Mutational analysis of a nanobody against a META domain-containing protein

The target was a META domain-containing protein from Pseudomonadota.

Target sequence: MRALAGALFALSLAACATSAPPPGNVHLAGTSWLRVDDLDANPHGATMSFTAEGASGETGCNRWFSAVTQNGEALRFGNIGTTRRACLTGMQADTERNLLQALRATRYAHYDQDALVLLDEQQTVIARFNAQ

Starting nanobody, numbered sequentially along the chain: QVQLQESGGGVVGPGGSLRLACAFSGRTSSIFVIAWFRQTPGEERDFVAAIWLRGGSTSYGDFVEGRFTITRDNAKNTVNLQMNFLKPEDTADYYCAAFALEPDGFFPEYWGQGTQVTVSS

Structure prediction before any mutation:
Amino acid sequence: MRALAGALFALSLAACATSAPPPGNVHLAGTSWLRVDDLDANPHGATMSFTAEGASGETGCNRWFSAVTQNGEALRFGNIGTTRRACLTGMQADTERNLLQALRATRYAHYDQDALVLLDEQQTVIARFNAQ
Amino acid sequence: QVQLQESGGGVVGPGGSLRLACAFSGRTSSIFVIAWFRQTPGEERDFVAAIWLRGGSTSYGDFVEGRFTITRDNAKNTVNLQMNFLKPEDTADYYCAAFALEPDGFFPEYWGQGTQVTVSS
């Protein structure tokens, strides 16, 4: 009687990790937005509208303009031009400062349902906008 | 370093048309946006229209409602504002502004002297 030792090596390949699907394409050109995550500070709010090559809006105090570069959800504002009126209230000045900080820090944008969300390099949410 | 001169203002009846011009000169290669604003005495400046010089995209203030058209004449370094269907509430001083891309960390904006538009019967 010969004993047959069949070594069955069971290599279970746990190749369940697929890369996450790329984020959805965010179409921005021709869209207009009202910032909603700081409305208590400025009831008129800050606004943002996109063209094919740029963005512009109200800071809550001044008019702003910027070039924009986008690749999928990667989004970057260029140098930001503003008008230079003195703000009438501290809340208007705070709204302006906070918007301009968020624009300069932006590295990604995506939709969260109907809202446009801006994210920094660490993918932390830094601003939230509703469609106008 | 940039000079702006508005022209074409005047008096017109309701429903009339005017064409404003903004001639720009000096260090014009740094300009990325030319815009029109308007102001009535005692009020804030209102955004009227803007044009991105590189790609020619435009944007308009909400009150424009399709009545105004901003265009560029590349041959003359001039941006024009065609204003149609003028209303009495369009009466204002109209200002041209240039927004430049400068590497120095200051935001240079340049303003013209303004041109008056009066809409009255």
């Amino acid at each position: 009687m010969r004993a047959l030792a069949g070594a069955l090596f069971a290599l279970s390949l746990a190749a369940c990790a697929t890369s996450a699907p790329p984020p959805g394409n965010v179409h921005l050109a021709g869209t207009s937005w009202l910032r909603v995550d700081d409305l208590d500070a400025n009831p008129h709010g800050a606004t943002m509208s996109f063209t094919a090559e740029g963005a512009s809006g109200e800071t809550g105090c001044n008019r702003w303009f910027s070039a924009v570069t986008q690749n999928g959800e990667a989004l970057r504002f260029g140098n930001i031009g503003t008008t230079r009126r003195a703000c009438l209230t501290g809340m208007q000045a705070d709204t302006e400062r906070n918007l301009l900080q968020a624009l300069r820090a932006t590295r990604y944008a995506h939709y969260d349902q109907d809202a446009l969300v801006l994210l920094d390099e660490q993918q932390t949410v830094i601003a939230r906008f509703n469609a106008q | 370093q940039v000079q702006l001169q508005e022209s074409g203002g005047g008096v017109v009846g309701p429903g009339g048309s005017l064409r404003l011009a903004c001639a720009f000169s000096g260090r014009t290669s740094s300009i990325f946006v030319i815009a029109w604003f308007r102001q009535t005495p005692g009020e804030e400046r209102d955004f009227v229209a803007a044009i991105w010089l590189r790609g020619g995209s435009t944007s308009y203030g909400d009150f424009v409602e399709g009545r105004f058209t901003i265009t560029r004449d590349n041959a003359k370094n001039t941006v024009n504002l065609q204003m149609n269907f003028l209303k009495p509430e369009d009466t204002a001083d109209y200002y041209c502004a240039a927004f430049a891309l400068e590497p120095d960390g200051f935001f240079p904006e340049y303003w013209g002297q303004g041109t008056q538009v009066t809409v009255s019967s």

All structures, and all effects of mutations on binding, were computed rather than measured.

The first design carried Trp52Thr in the nanobody's CDR2, where the tryptophan lay against target Thr51, Glu53, Gly54, Ala55, Ser56 and Phe65. The predicted effect was strongly negative. No reliable binding pose emerged, probably because threonine is too small to cover the surface spanned by the indole ring.

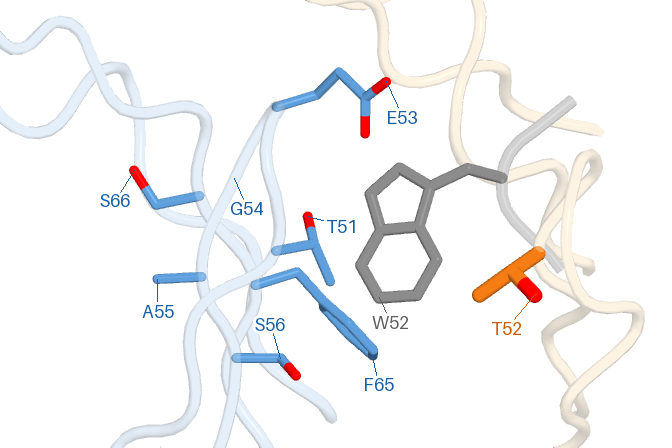
Trp52Thr, with the old side chain in gray, the new one in orange, and target Thr51, Glu53, Gly54, Ala55, Ser56, Phe65 and Ser66 in blue. Dashes in these pictures mark polar contacts in a single prediction; the description keeps to bonds found in a majority of the models.

Glu109Arg altered a CDR3 glutamate that touched target Thr83 and Arg84 and hydrogen-bonded to the latter's backbone. This design ranked far worse than the starting nanobody. It could not be placed confidently on the target, possibly because the new positive charge repelled target Arg84.

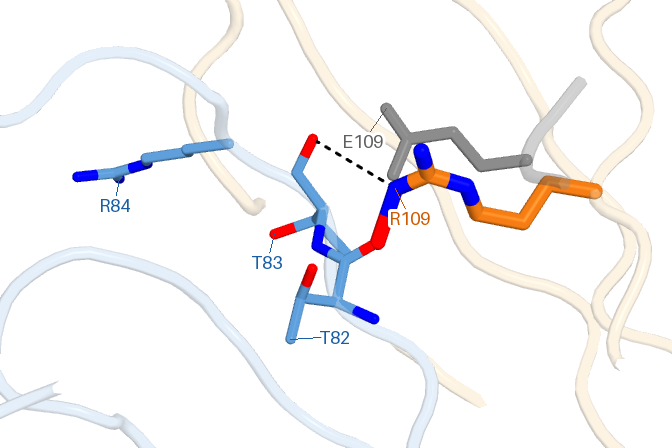
Glu109Arg beside target Thr82, Thr83 and Arg84.

Phe107Leu changed a CDR3 residue that contacted target Ile80 and Gly81 and made a backbone hydrogen bond to target Arg84. The result was a predicted gain, and this design became the current lead. Leucine kept the hydrogen bond and the contact with target Ile80 while exchanging Gly81 for Asn79, suggesting that the loop had settled more favorably toward that asparagine.

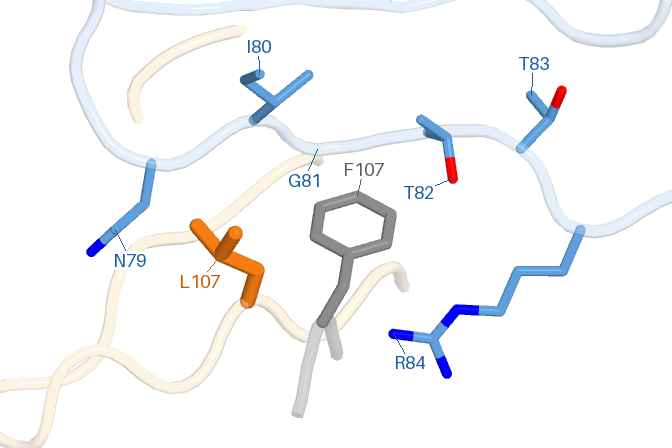
Phe107Leu with the target segment from Asn79 to Arg84.

Phe99Leu, also in CDR3, replaced a ring resting on target Phe65, Thr82 and Thr83. A large predicted loss followed. Leucine reached only target Phe65, so the larger, flat ring was probably needed to bridge that residue and the threonines on another strand.

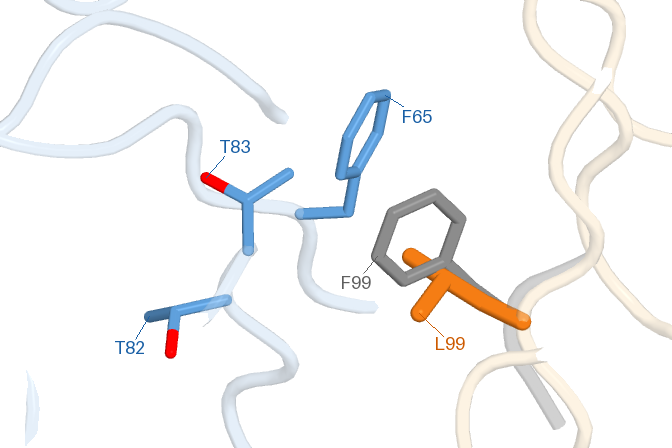
Phe99Leu near target Phe65, Thr82 and Thr83.

The next design combined Ser57Ala with Glu109Arg. In the current lead, CDR2 Ser57 touched target Thr51 and hydrogen-bonded to target Glu53 through both backbone and side chain, while binder Glu109 lay against target Thr83 and Arg84. The pair ranked far worse and gave no dependable pose. Losing the serine hydroxyl may have mattered, but Glu109Arg alone had been enough to disrupt the starting model.

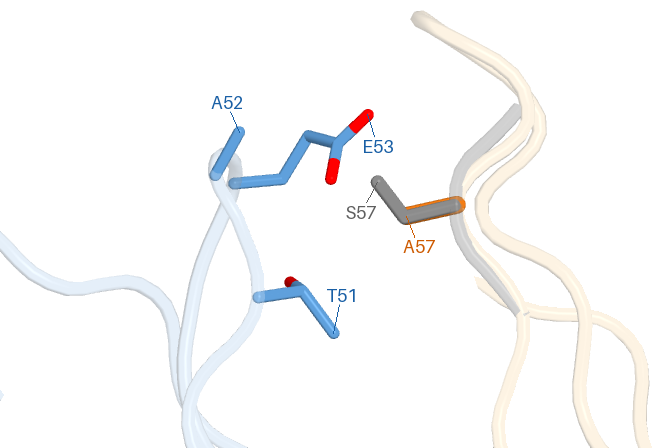
Ser57Ala, overlaid on the earlier design's pose, with target Thr51, Ala52 and Glu53.

Trp52Thr was then paired with Leu107Thr. The tryptophan covered target Thr51, Glu53, Ala55, Ser56 and Phe65, and the leucine met target Asn79 and Ile80, with a backbone hydrogen bond to Arg84. The predicted effect was strongly negative, and the binding mode became uncertain. Removal of the indole could account for this, leaving the effect of threonine at binder position 107 unresolved.

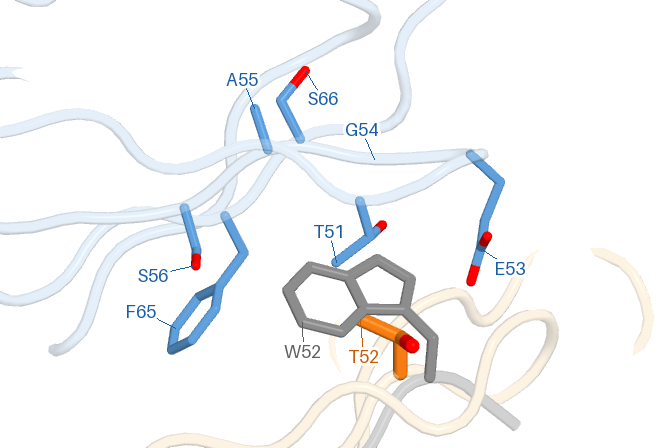
Trp52Thr with target Thr51, Glu53 through Ser56, Phe65 and Ser66.

Glu109Tyr put a neutral aromatic residue in place of the glutamate adjoining target Thr83 and Arg84. It ranked worse than the current lead. Tyrosine kept both contacts and hydrogen-bonded to the backbone of target Arg84. However, binder Phe99 lost target Thr83, and binder Leu107 lost its bond to target Arg84 while gaining contact with Gly81. A preference for negative charge beside the target arginine would explain why tyrosine was unfavorable and arginine more so.

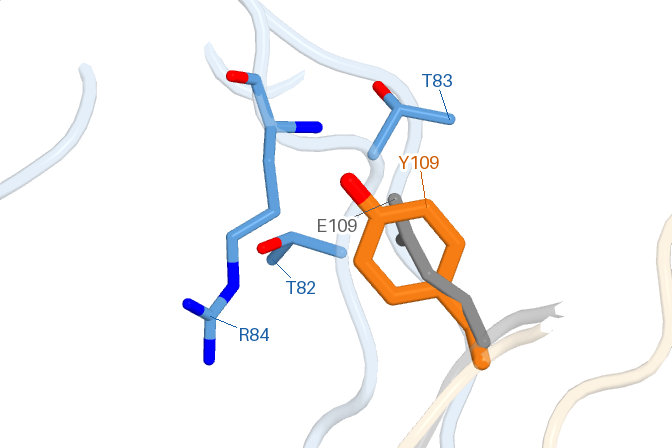
Glu109Tyr beside target Thr82, Thr83 and Arg84.

Gly55Asn added a side chain to a CDR2 glycine whose backbone hydrogen-bonded to target Glu53. The predicted loss was large, with no well-defined complex. Glycine may permit a tight turn or a close approach that asparagine accommodates poorly.

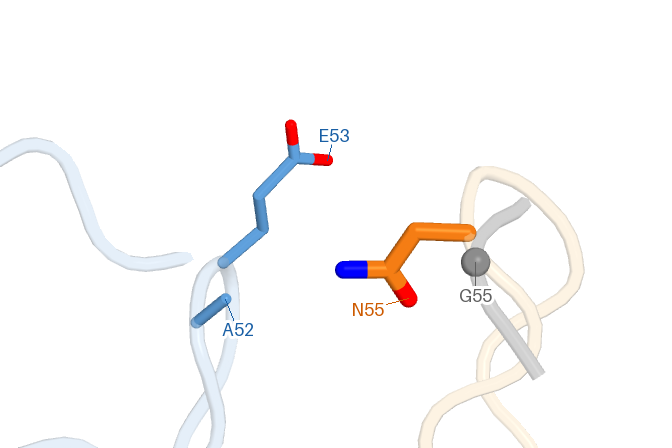
Gly55Asn near target Ala52 and Glu53.

Leu101Val and Pro108Gly were made together in CDR3, where the leucine contacted target Asn79 and the proline only grazed target Arg84. Their predicted effect was negative. Valine retained the Asn79 contact, whereas glycine made no lasting one. Binder Trp52 gained a hydrogen bond to the backbone of target Ser66, but binder Leu107 lost its bond to target Arg84. Removing proline may have loosened the loop, although neither mutation was tested alone.

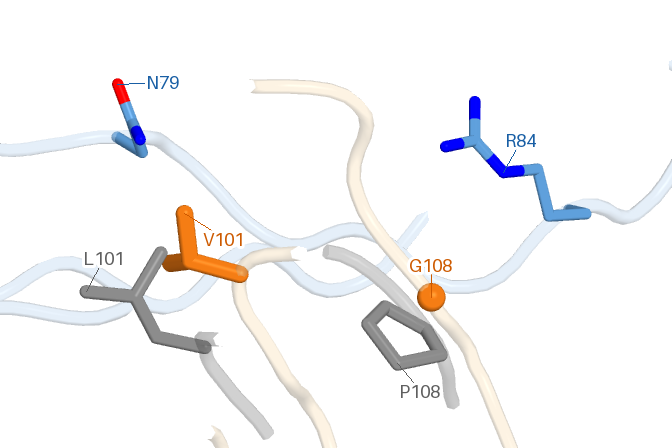
Leu101Val and Pro108Gly with target Asn79 and Arg84.

Another design joined Trp52Phe to Gly55Asn, changing both the ring over target Thr51, Glu53, Ala55, Ser56 and Phe65 and the glycine bonded to target Glu53. It ranked far worse, and no trustworthy pose was obtained. Because Gly55Asn had done the same alone, this did not establish whether phenylalanine could stand in for tryptophan.

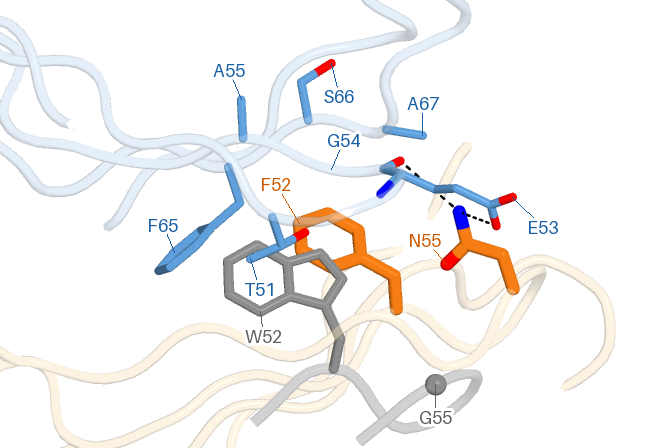
Trp52Phe and Gly55Asn with target Thr51, Glu53 through Ala55, and Phe65 through Ala67.

Glu109Arg was next applied alone to the current lead, in which the glutamate touched target Thr83 and Arg84. It produced a large predicted loss. The nanobody again lacked a settled position, consistent with repulsion between the two arginines.

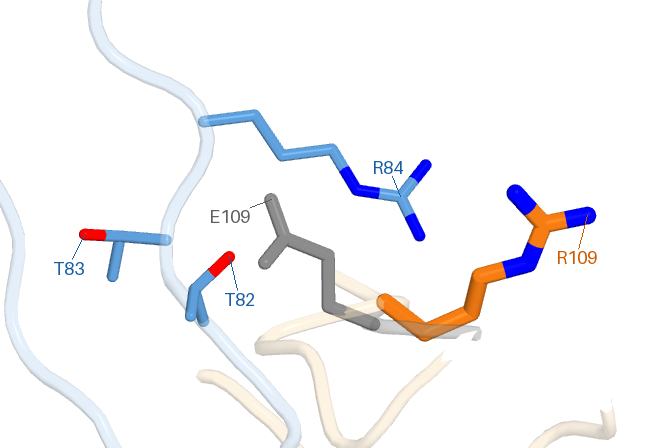
Glu109Arg, overlaid on the earlier design's pose, with target Thr82, Thr83 and Arg84.

Ala50Met lengthened a small CDR2 side chain that sat against target Phe65. The design ranked worse. Methionine reached both target Ser56 and Phe65, but binder Trp52 lost those same contacts. The added bulk appeared to displace the tryptophan from a surface it already covered well.

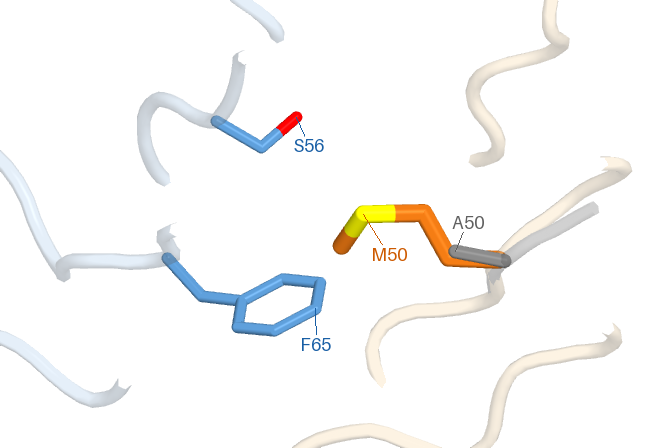
Ala50Met with target Ser56 and Phe65.

Trp52His placed a smaller, more polar ring at the position contacting target Thr51, Glu53, Ala55, Ser56 and Phe65. The predicted effect was strongly negative, and the complex could not be modelled with confidence. Aromatic character alone seemed insufficient, pointing to a need for tryptophan's broad hydrophobic face.

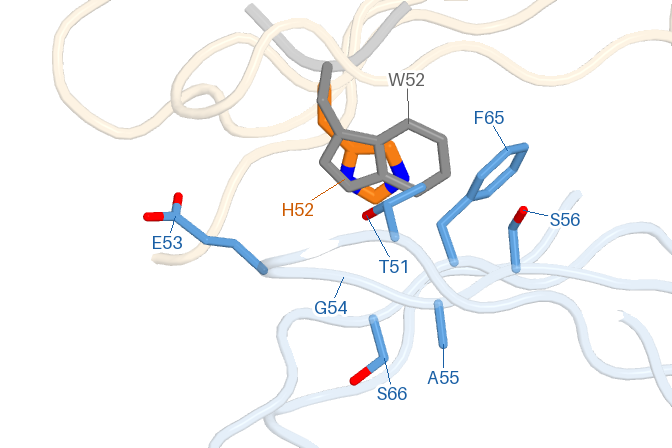
Trp52His with target Thr51, Glu53 through Ser56, Phe65 and Ser66.

Arg54Lys in CDR2 and Phe106Met in CDR3 changed residues that had no persistent contact with the target. Together they ranked better, and the design became the current lead. Neither new side chain engaged the target steadily. Elsewhere, binder Gly105 gained a backbone hydrogen bond to target Asn79, and binder Leu107 reached target Gly81 but lost its bond to Arg84. Binder Phe99 and Glu109 both lost target Thr83. An indirect change in loop shape is plausible, but these mixed shifts did not clearly explain the gain or single out either mutation.

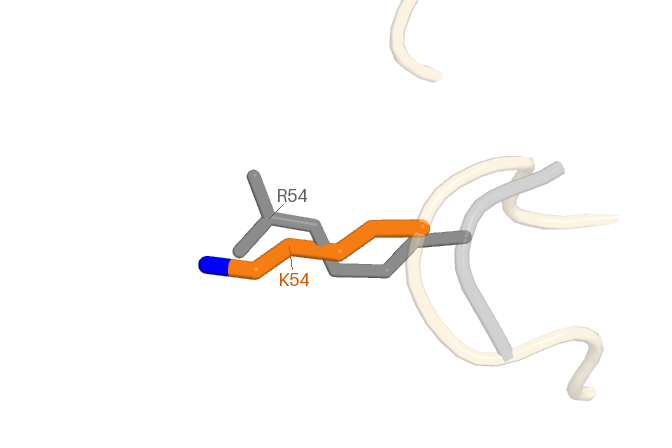
Arg54Lys, with no target residue close enough to be drawn.

Leu53Trp was combined with the reversion Leu107Phe. Binder Leu53 in CDR2 had no stable target contact, while binder Leu107 touched target Asn79, Ile80 and Gly81. The predicted effect was positive, and both mutations were carried into the current lead. The new tryptophan also made no steady contact, and phenylalanine kept leucine's partners. Binder Ser57, Phe99 and Leu101 gained contacts with target Glu53, Thr83 and Asn79, respectively, while binder Phe99 lost target Gly81 and binder Glu109 lost a salt bridge to target Arg84. Both loops may have seated better, though the contribution of each mutation remained unknown.

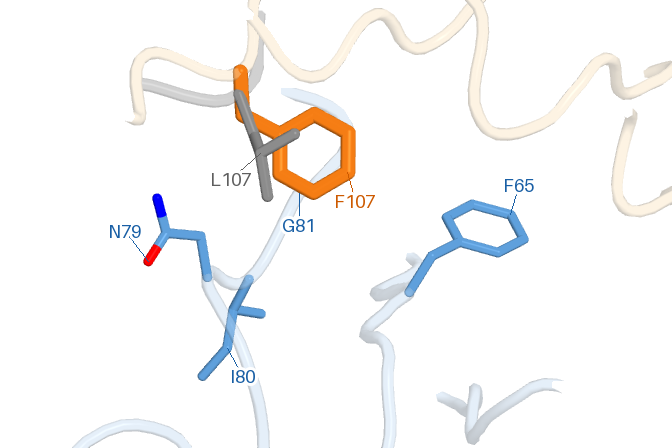
Leu107Phe with target Phe65, Asn79, Ile80 and Gly81.

Val33Lys and Gly56Arg replaced a CDR1 valine touching target Phe65 and a CDR2 glycine whose backbone bonded to target Glu53. This design ranked far worse than the current lead and had no reliable pose. Either a charge against the hydrophobic target ring or a bulky side chain in the CDR2 turn could have been responsible.

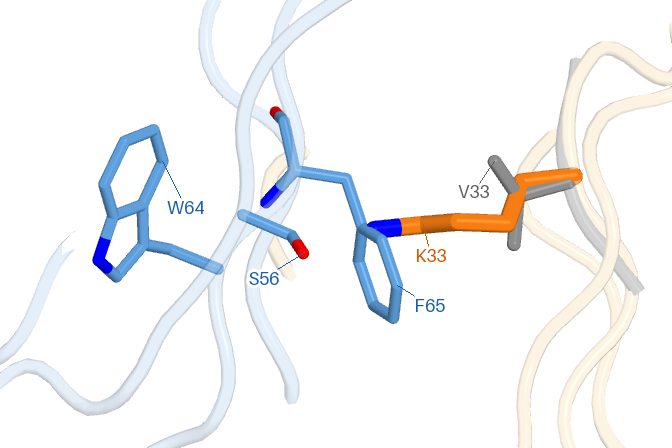
Val33Lys, overlaid on the earlier design's pose, with target Ser56, Trp64 and Phe65.

Gly56Asp and Gly105Ala altered glycines that made backbone hydrogen bonds to target Glu53 and Asn79, respectively. The outcome was a large predicted loss. Neither replacement held a target contact, binder Gly55 and Ser57 lost their backbone bonds to target Glu53, and binder Glu44 lost target Leu88. A new backbone bond from binder Glu102 to target Asn79 and a salt bridge from binder Glu109 to target Arg84 did not compensate. Aspartate may have distorted the turn or repelled target Glu53, but the alanine could also have contributed.

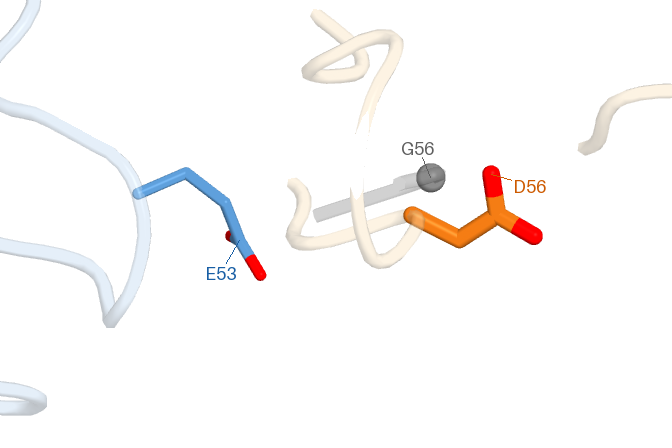
Gly56Asp beside target Glu53.

The best design overall carried Leu53Trp, Arg54Lys and Phe106Met, with position 107 restored to phenylalanine. It ranked far better than the starting nanobody, and its interface was predicted with confidence.

Final sequence: QVQLQESGGGVVGPGGSLRLACAFSGRTSSIFVIAWFRQTPGEERDFVAAIWWKGGSTSYGDFVEGRFTITRDNAKNTVNLQMNFLKPEDTADYYCAAFALEPDGMFPEYWGQGTQVTVSS

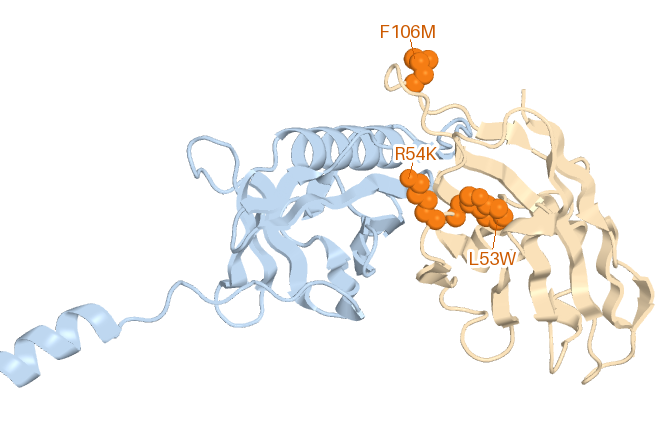
The final complex, with the target in pale blue, the nanobody in pale orange and the side chains that differ from the start as orange spheres.

Overall, the predictions favored a binder that surrounds target Phe65 with well-fitted hydrophobic side chains: tryptophan at 52, phenylalanine at 99, a small residue at 50 and probably an uncharged one at 33. They also favored keeping binder Gly55, Gly56 and Ser57 hydrogen-bonded to target Glu53, glutamate at 109 beside target Arg84, and leucine or phenylalanine at 107 against target Asn79 to Gly81. Binder framework residues Phe37, Glu44, Phe47 and Trp111 together covered target Arg63, Thr83, Arg85 and Leu88, but were never varied.

The predictions argued against shrinking the rings at binder positions 52 and 99, crowding position 50, adding side chains to the CDR2 glycines or placing positive charge at 109. The mutations that remained, at binder positions 53, 54 and 106, made no steady target contact, so the favored approach was to preserve the contacting residues and vary their neighbors in the loops.